Client: The target is a Streptomyces protein annotated as a serine protease: MTRFLVLAAALALTALTAPAQAAQSALPGNWLQISVTKGDDHSSDTRGALLLCNDIPQGHARAAEACEQLRAARGDIRAVPEREGFCTLVYAPVTASARGQWNGRPVQYEQTFGNKCEMAMRTGAVFALED

The starting binder is an antibody Fv, numbered sequentially along each chain: VH: QVQLVQSGAEVKKTGSSVKVSCKASGYTFTDYYIHWVRQAPGQALEWMGHFFPKSDTTKYNDKFKGRVTLTVDRSMSTAYMELSSLRSEDTAMYYCKTQRNSFDYWGQGTMVTVSS VL: DIVMTQSPDSLAVSLGERATINCKSSQSLYYSDEGKNLLTWYQQKPGQPPKLLIYWASNRASGVPDRFSGSGSGTDFTLTISSLQAEDVAVYYCQNLLASPYTFGQGTKVEIK

Modelled complex:
Amino acid sequence: MTRFLVLAAALALTALTAPAQAAQSALPGNWLQISVTKGDDHSSDTRGALLLCNDIPQGHARAAEACEQLRAARGDIRAVPEREGFCTLVYAPVTASARGQWNGRPVQYEQTFGNKCEMAMRTGAVFALED
Amino acid sequence: QVQLVQSGAEVKKTGSSVKVSCKASGYTFTDYYIHWVRQAPGQALEWMGHFFPKSDTTKYNDKFKGRVTLTVDRSMSTAYMELSSLRSEDTAMYYCKTQRNSFDYWGQGTMVTVSS
Amino acid sequence: DIVMTQSPDSLAVSLGERATINCKSSQSLYYSDEGKNLLTWYQQKPGQPPKLLIYWASNRASGVPDRFSGSGSGTDFTLTISSLQAEDVAVYYCQNLLASPYTFGQGTKVEIK
Repeated sequence: MTRFLVLAAALALTALTAPAQAAQSALPGNWLQISVTKGDDHSSDTRGALLLCNDIPQGHARAAEACEQLRAARGDIRAVPEREGFCTLVYAPVTASARGQWNGRPVQYEQTFGNKCEMAMRTGAVFALED
Repeated sequence: QVQLVQSGAEVKKTGSSVKVSCKASGYTFTDYYIHWVRQAPGQALEWMGHFFPKSDTTKYNDKFKGRVTLTVDRSMSTAYMELSSLRSEDTAMYYCKTQRNSFDYWGQGTMVTVSS
Repeated sequence: DIVMTQSPDSLAVSLGERATINCKSSQSLYYSDEGKNLLTWYQQKPGQPPKLLIYWASNRASGVPDRFSGSGSGTDFTLTISSLQAEDVAVYYCQNLLASPYTFGQGTKVEIK
């Protein structure tokens, strides 16, 4: 009398780990790999730094100012307010580039400026790298 | 052949705005600064500001800050200068010009006449 | 702002004679990074836009006759027309390119005596 159905649903409680999830940086928070290249094309004269804005600002001599400007712009370099200043009209192009993360969002930036003075006016201290 | 062709003459009342266009041809529009320079009748040249299309950067003469706006349309290779809150002393010939070292070309000018 | 002051305001010169126009800036226009004085000279004929004559204080623009020369450095600059021609009747302007606003001198009117 009475076979009871013993089929407990096999809850395969295998923790389904997402395979190869996000090959993106595992570093949380606010950081940018920045560079400044002199010249019109790919030049050997490139300076770079890792700008860290998570806790103590690090990366270059003006990192504290750069991180404050980026935080006010919510990590968007294009939203950094134009600074007041006087620039020469000499054409000496520089290319600013940045790649990283801000509050979990990827950041990608590349812009060529007519000279270093105009780069500084448009981007504040973000690309204030020493030669 | 490099050309900068500006929009036609304008007659405006005080307190209104004017927008002058400058269509560029014969060179790569994004590689050169576009400047705006004005000249009141019988007077000296006065630099108003510039736009660098490659970087979307602007610089204004503080004399005009808050009244002048410079923009470009890259698809049409055209620069624009808008001057607001017009006064009688804004009556002038308005020029656009290119600038990069010795590369220096001017539009034909746009006469803007402001009367009350 | 860099103030650009030209002298004289007006100049009358006989055909074939030398015309000399001075431009003084309120601060040096020497840009040491490039070793250049960032001063430009323009010619403006009646009813025409300005035309570039001299850049970096002393370099003649393409197509400008040899009778035009620029000289000077720092705060003091000179435009010289070695032998005035009838077509040289114009207003001449210097301009600062060192720092915005890129100011012009008030102009010097050159006439035939």

Where does it sit?

Consultant: It covers the target's loop around Leu89, the stretch from Gln111 to Gly114, and a neighboring helix. None of these binders has been made or assayed, so structures and outcomes alike are predictions.

Client: The first trial swaps heavy-chain phenylalanine 52 to leucine and asparagine 101 to glutamine. What happens?

Consultant: Computed binding goes down. Phe52 rests against the target's Phe113 and Gly114, while Asn101 only grazes its Tyr91. Losing the ring may matter, but the variant cannot be placed reliably.

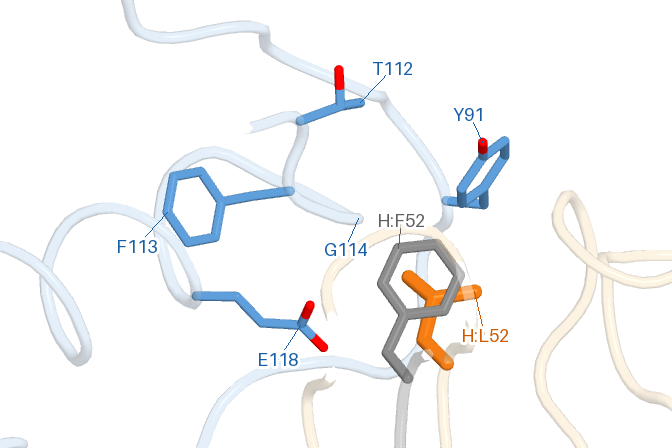
Heavy-chain phenylalanine 52 (gray) to leucine (orange), with target Phe113 and Gly114 (blue). These views use one predicted model apiece and draw its polar contacts as dashes; only those that persist from model to model count as bonds in the text.

Client: And light-chain alanine 99 to serine?

Consultant: Computed binding holds level. Serine sits closer against target Phe86, but a salt bridge and a backbone hydrogen bond disappear elsewhere. The start remains the working design.

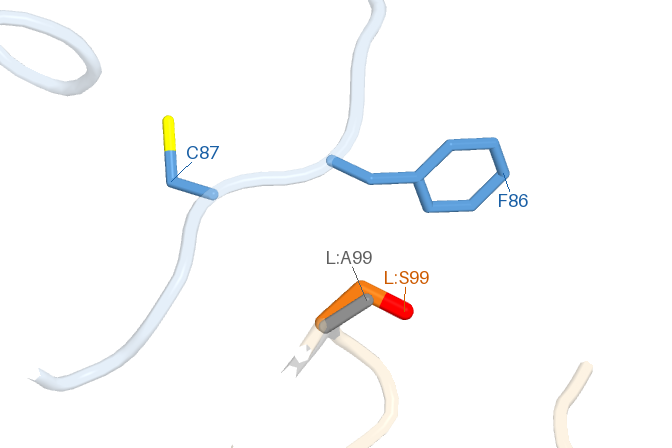
Light-chain alanine 99 to serine, beside target Phe86 and Cys87.

Client: Heavy-chain phenylalanine 52 to asparagine, with light-chain serine 100 to aspartate?

Consultant: Computed binding goes down sharply. A small polar group replaces the ring, and a charge arrives where Ser100 bonds to target Cys87, backbone to backbone. Either could hurt; the new contacts are uncertain.

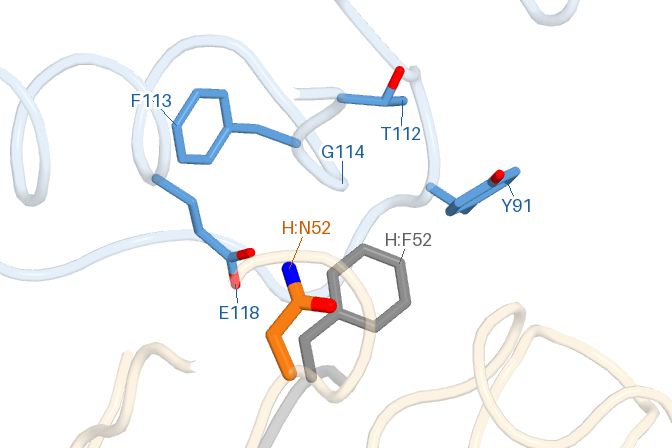
Heavy-chain phenylalanine 52 to asparagine, overlaid on the earlier pose near target Phe113 and Gly114.

Client: What about heavy-chain tyrosine 33 to leucine and phenylalanine 52 to alanine?

Consultant: That sends computed binding far down. Tyr33 lies against target Leu89 and Gly114, so removing both rings probably strips away close packing, though no dependable pose emerges.

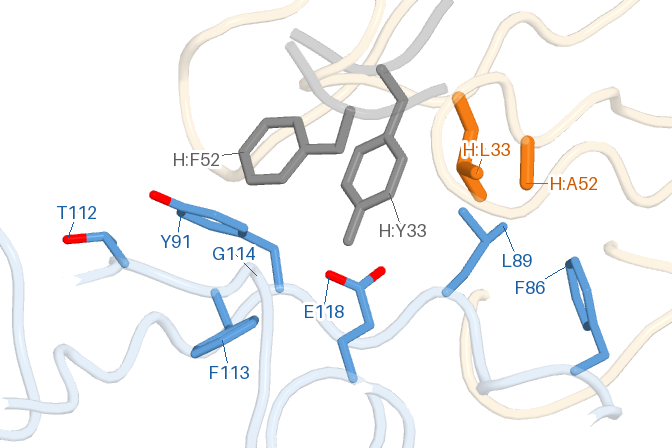
Heavy-chain tyrosine 33 to leucine and phenylalanine 52 to alanine, near target Leu89, Phe113 and Gly114.

Client: Heavy-chain phenylalanine 52 to tryptophan, plus light-chain tyrosine 31 to serine?

Consultant: Again, computed binding goes down steeply. Tryptophan may crowd target Phe113, and serine may be too short to cover target Thr88 and Val90 as tyrosine does. The model leaves the arrangement unresolved.

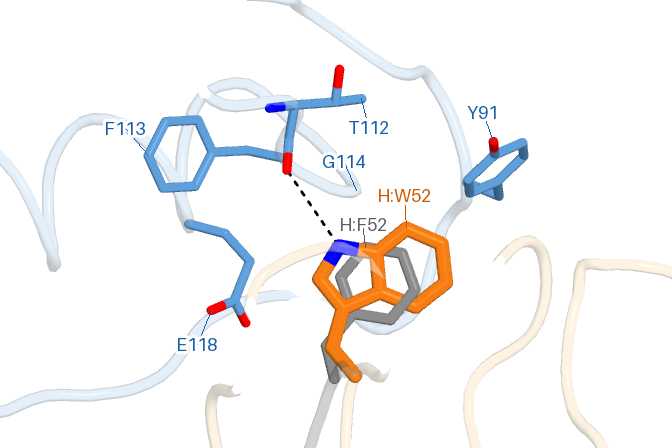
Heavy-chain phenylalanine 52 to tryptophan, by target Phe113 and Gly114.

Client: How does heavy-chain serine 55 to isoleucine fare?

Consultant: It takes computed binding down. Serine fits against target Gln111 and Phe113, perhaps leaving no room for a branched side chain, although isoleucine's placement is unclear.

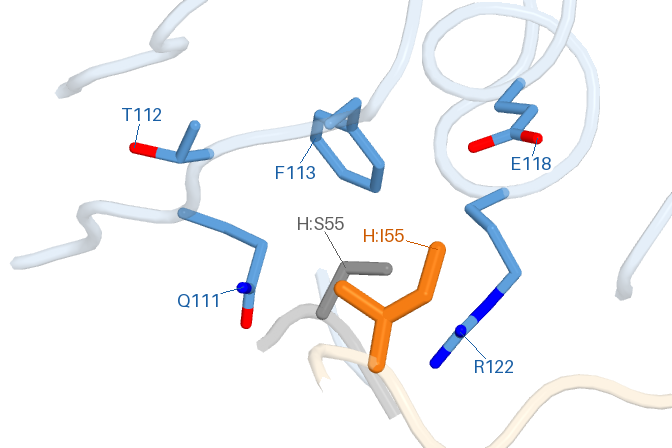
Heavy-chain serine 55 to isoleucine, near target Gln111 and Phe113.

Client: The next trial swaps heavy-chain tyrosine 33 to tryptophan and asparagine 101 to aspartate.

Consultant: Computed binding goes up. Trp33 keeps the contacts with target Leu89 and Gly114, adds Val90 and Tyr91, and hydrogen-bonds to Glu118. Its broad ring suits the nonpolar patch, and its NH suits the carboxylate. Asp101 makes no lasting contact, so tryptophan is the likelier cause, though it is not tried alone. Both swaps enter the working design.

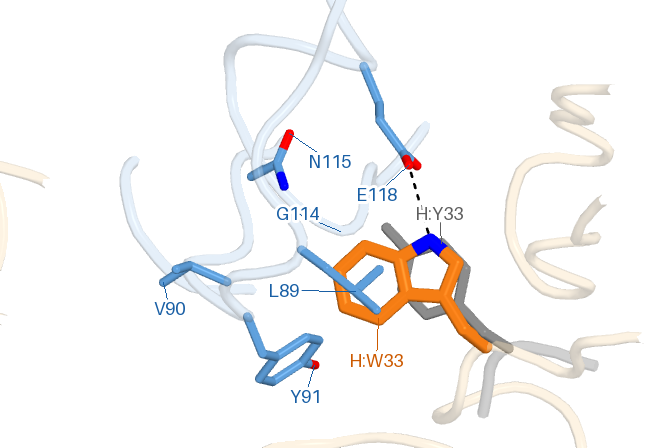
Heavy-chain tyrosine 33 to tryptophan, among target Leu89, Val90, Tyr91 and Glu118.

Client: From there, heavy-chain phenylalanine 52 to threonine and light-chain tyrosine 102 to leucine?

Consultant: Computed binding goes a long way down. Tyr102 touches target Leu89 and hydrogen-bonds to the Cys87 backbone, a bond leucine's side chain cannot make. Phe52's ring goes too, and there is no trustworthy pose to inspect.

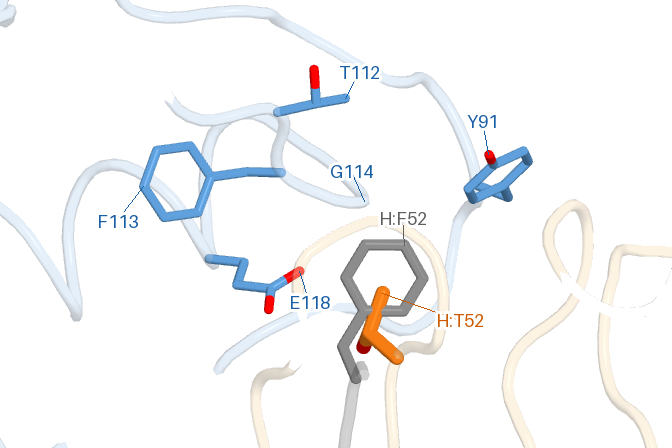
Heavy-chain phenylalanine 52 to threonine, near target Tyr91, Phe113 and Gly114.

Client: Heavy-chain aspartate 31 to threonine and lysine 54 to proline?

Consultant: The pair brings computed binding down. Position 31 skims target Tyr91 either way. Position 54 trades contact with target Thr112 for a backbone hydrogen bond to Gln111, while heavy-chain Trp33 loses target Glu118. Rigid proline may shift the loop.

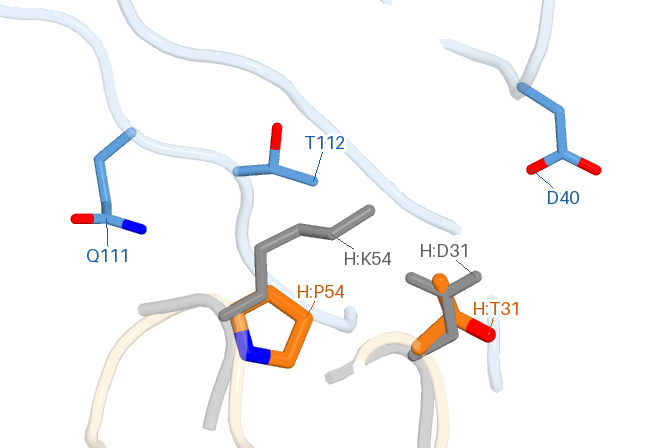
Heavy-chain lysine 54 to proline and aspartate 31 to threonine, with target Gln111 and Thr112.

Client: What of light-chain serine 100 to leucine and tyrosine 102 to leucine?

Consultant: Down goes computed binding. Leu100 gains packing against target Phe86, but Leu102 loses the bond to Cys87 and scarcely reaches Leu89. Those losses plausibly outweigh the gain, though heavy-chain contacts also rearrange.

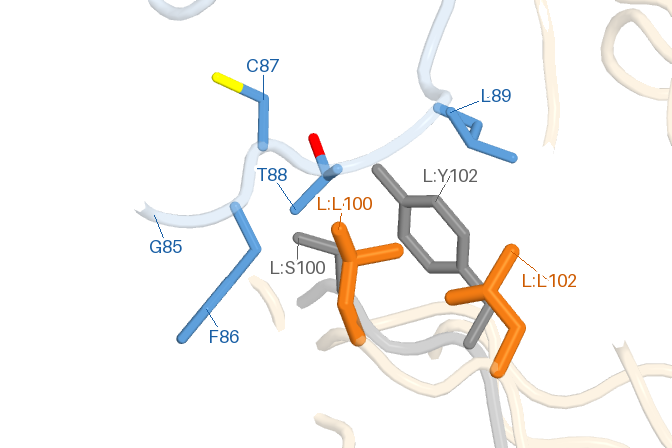
Light-chain serine 100 to leucine and tyrosine 102 to leucine, along target Phe86, Cys87 and Leu89.

Client: Heavy-chain serine 55 to leucine?

Consultant: Computed binding goes down heavily. Leucine still meets target Gln111 and Phe113, but heavy-chain Phe52 comes away from Phe113 and Gly114. Added bulk seems to pry the surfaces apart, which also fits the isoleucine result.

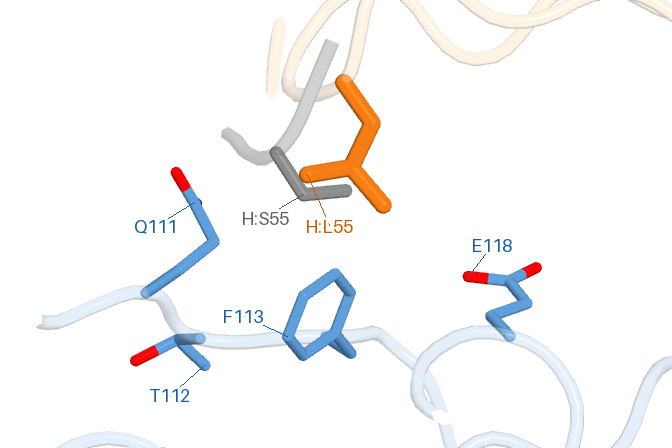
Heavy-chain serine 55 to leucine, beside target Gln111 and Phe113.

Client: And heavy-chain glutamine 99 to histidine?

Consultant: This moves computed binding up. Histidine touches target Leu89 less than glutamine does, so the contacts do not explain the gain. His99 joins the working design.

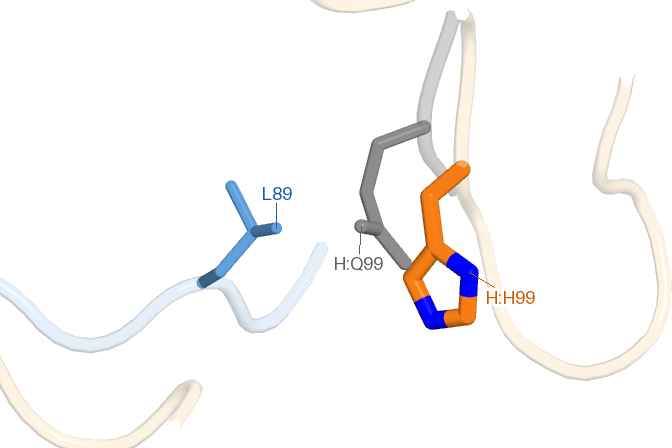
Heavy-chain glutamine 99 to histidine, next to target Leu89.

Client: Heavy-chain arginine 100 to glycine?

Consultant: Computed binding is about unchanged. Glycine gives up most of the contact with target Tyr91, but heavy-chain Asp31 and Tyr32 engage that residue, perhaps compensating. Arginine stays.

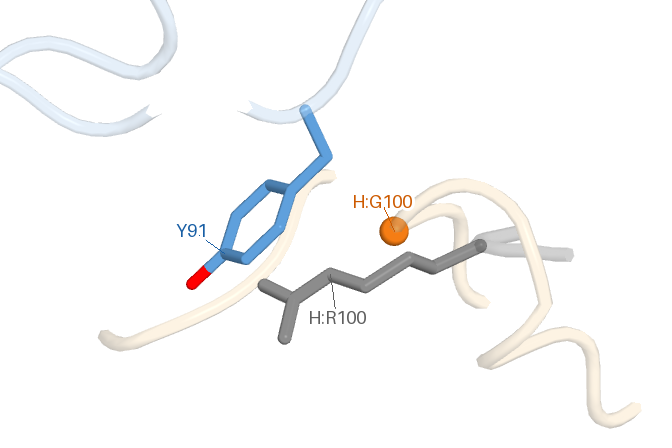
Heavy-chain arginine 100 to glycine, by target Tyr91.

Client: How about heavy-chain lysine 59 to alanine with light-chain glutamate 34 to tyrosine?

Consultant: Together they push computed binding up. Alanine drops lysine's hydrogen bond to the target's Gly85 backbone, while tyrosine may suit nonpolar target Val90 better than glutamate does. Light-chain Leu98 and Ser100 also gain hydrogen bonds to target Thr88 and Cys87, respectively. The credit cannot be divided, and both swaps carry forward.

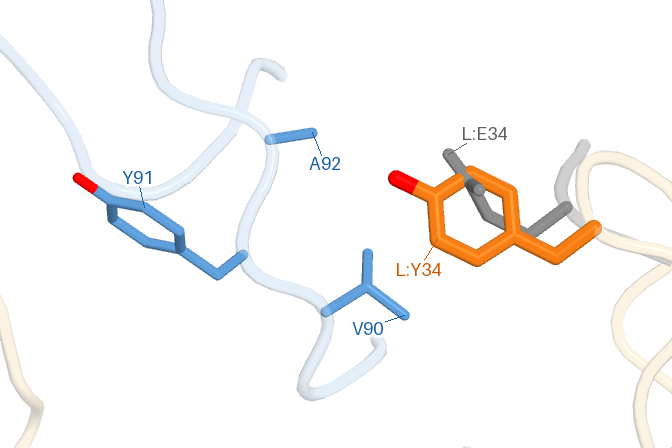
Light-chain glutamate 34 to tyrosine, near target Val90, Tyr91 and Ala92.

Client: Light-chain tyrosine 31 to aspartate and alanine 99 to serine?

Consultant: Computed binding hardly moves. Asp31 replaces packing against target Thr88 and Val90 with a hydrogen bond to Thr88, possibly an even trade. Ser99, like alanine, only brushes the loop. Neither is kept.

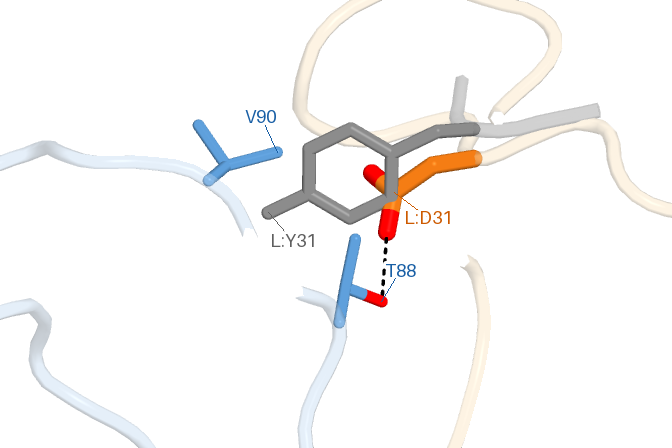
Light-chain tyrosine 31 to aspartate, with target Thr88 and Val90.

Client: Heavy-chain arginine 100 to glycine, now with light-chain leucine 38 to valine?

Consultant: The trial leaves computed binding roughly level. Position 38 shifts its contact from target Thr88 to Val90, and heavy-chain Asp31 and Tyr32 again take up target Tyr91. The working design stands.

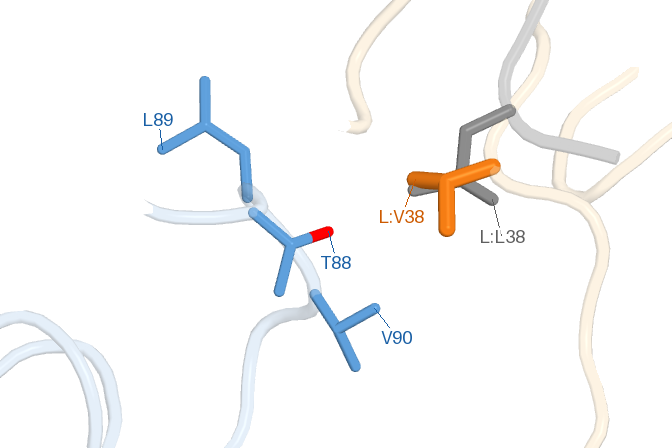
Light-chain leucine 38 to valine, alongside target Thr88, Leu89 and Val90.

Client: Which design comes out best?

Consultant: The one with heavy-chain Trp33, Ala59, His99 and Asp101 and light-chain Tyr34, whose computed binding is far above the start's: VH: QVQLVQSGAEVKKTGSSVKVSCKASGYTFTDYWIHWVRQAPGQALEWMGHFFPKSDTTAYNDKFKGRVTLTVDRSMSTAYMELSSLRSEDTAMYYCKTHRDSFDYWGQGTMVTVSS VL: DIVMTQSPDSLAVSLGERATINCKSSQSLYYSDYGKNLLTWYQQKPGQPPKLLIYWASNRASGVPDRFSGSGSGTDFTLTISSLQAEDVAVYYCQNLLASPYTFGQGTKVEIK

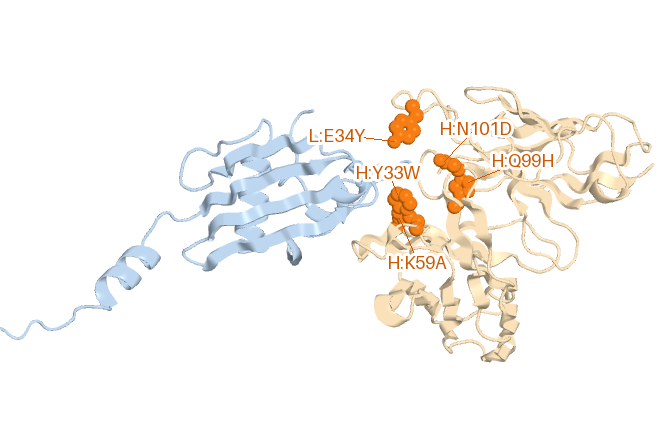
The final complex, target pale blue and binder pale orange, with changed side chains as orange spheres.

Client: So what does this target want?

Consultant: The predictions favor aromatic side chains over the target's Leu89 to Tyr91, Phe113 and Gly114. On the heavy-chain side, that means tryptophan at 33, also bonding to target Glu118, and phenylalanine at 52, with a small serine at 55. Histidine is preferred to glutamine at 99, for unclear reasons.

On the light-chain side, they favor backbone hydrogen bonds from residues 97, 98 and 100 to target Cys87 through Leu89, supported by Tyr102's ring and hydroxyl. Tyr34 against target Val90 is favored in combination with heavy-chain Ala59.

They argue against bulk at heavy-chain 55 and, more tentatively, proline at 54. Replacing heavy-chain Phe52 or light-chain Tyr102 also looks costly, although those swaps always come paired with another.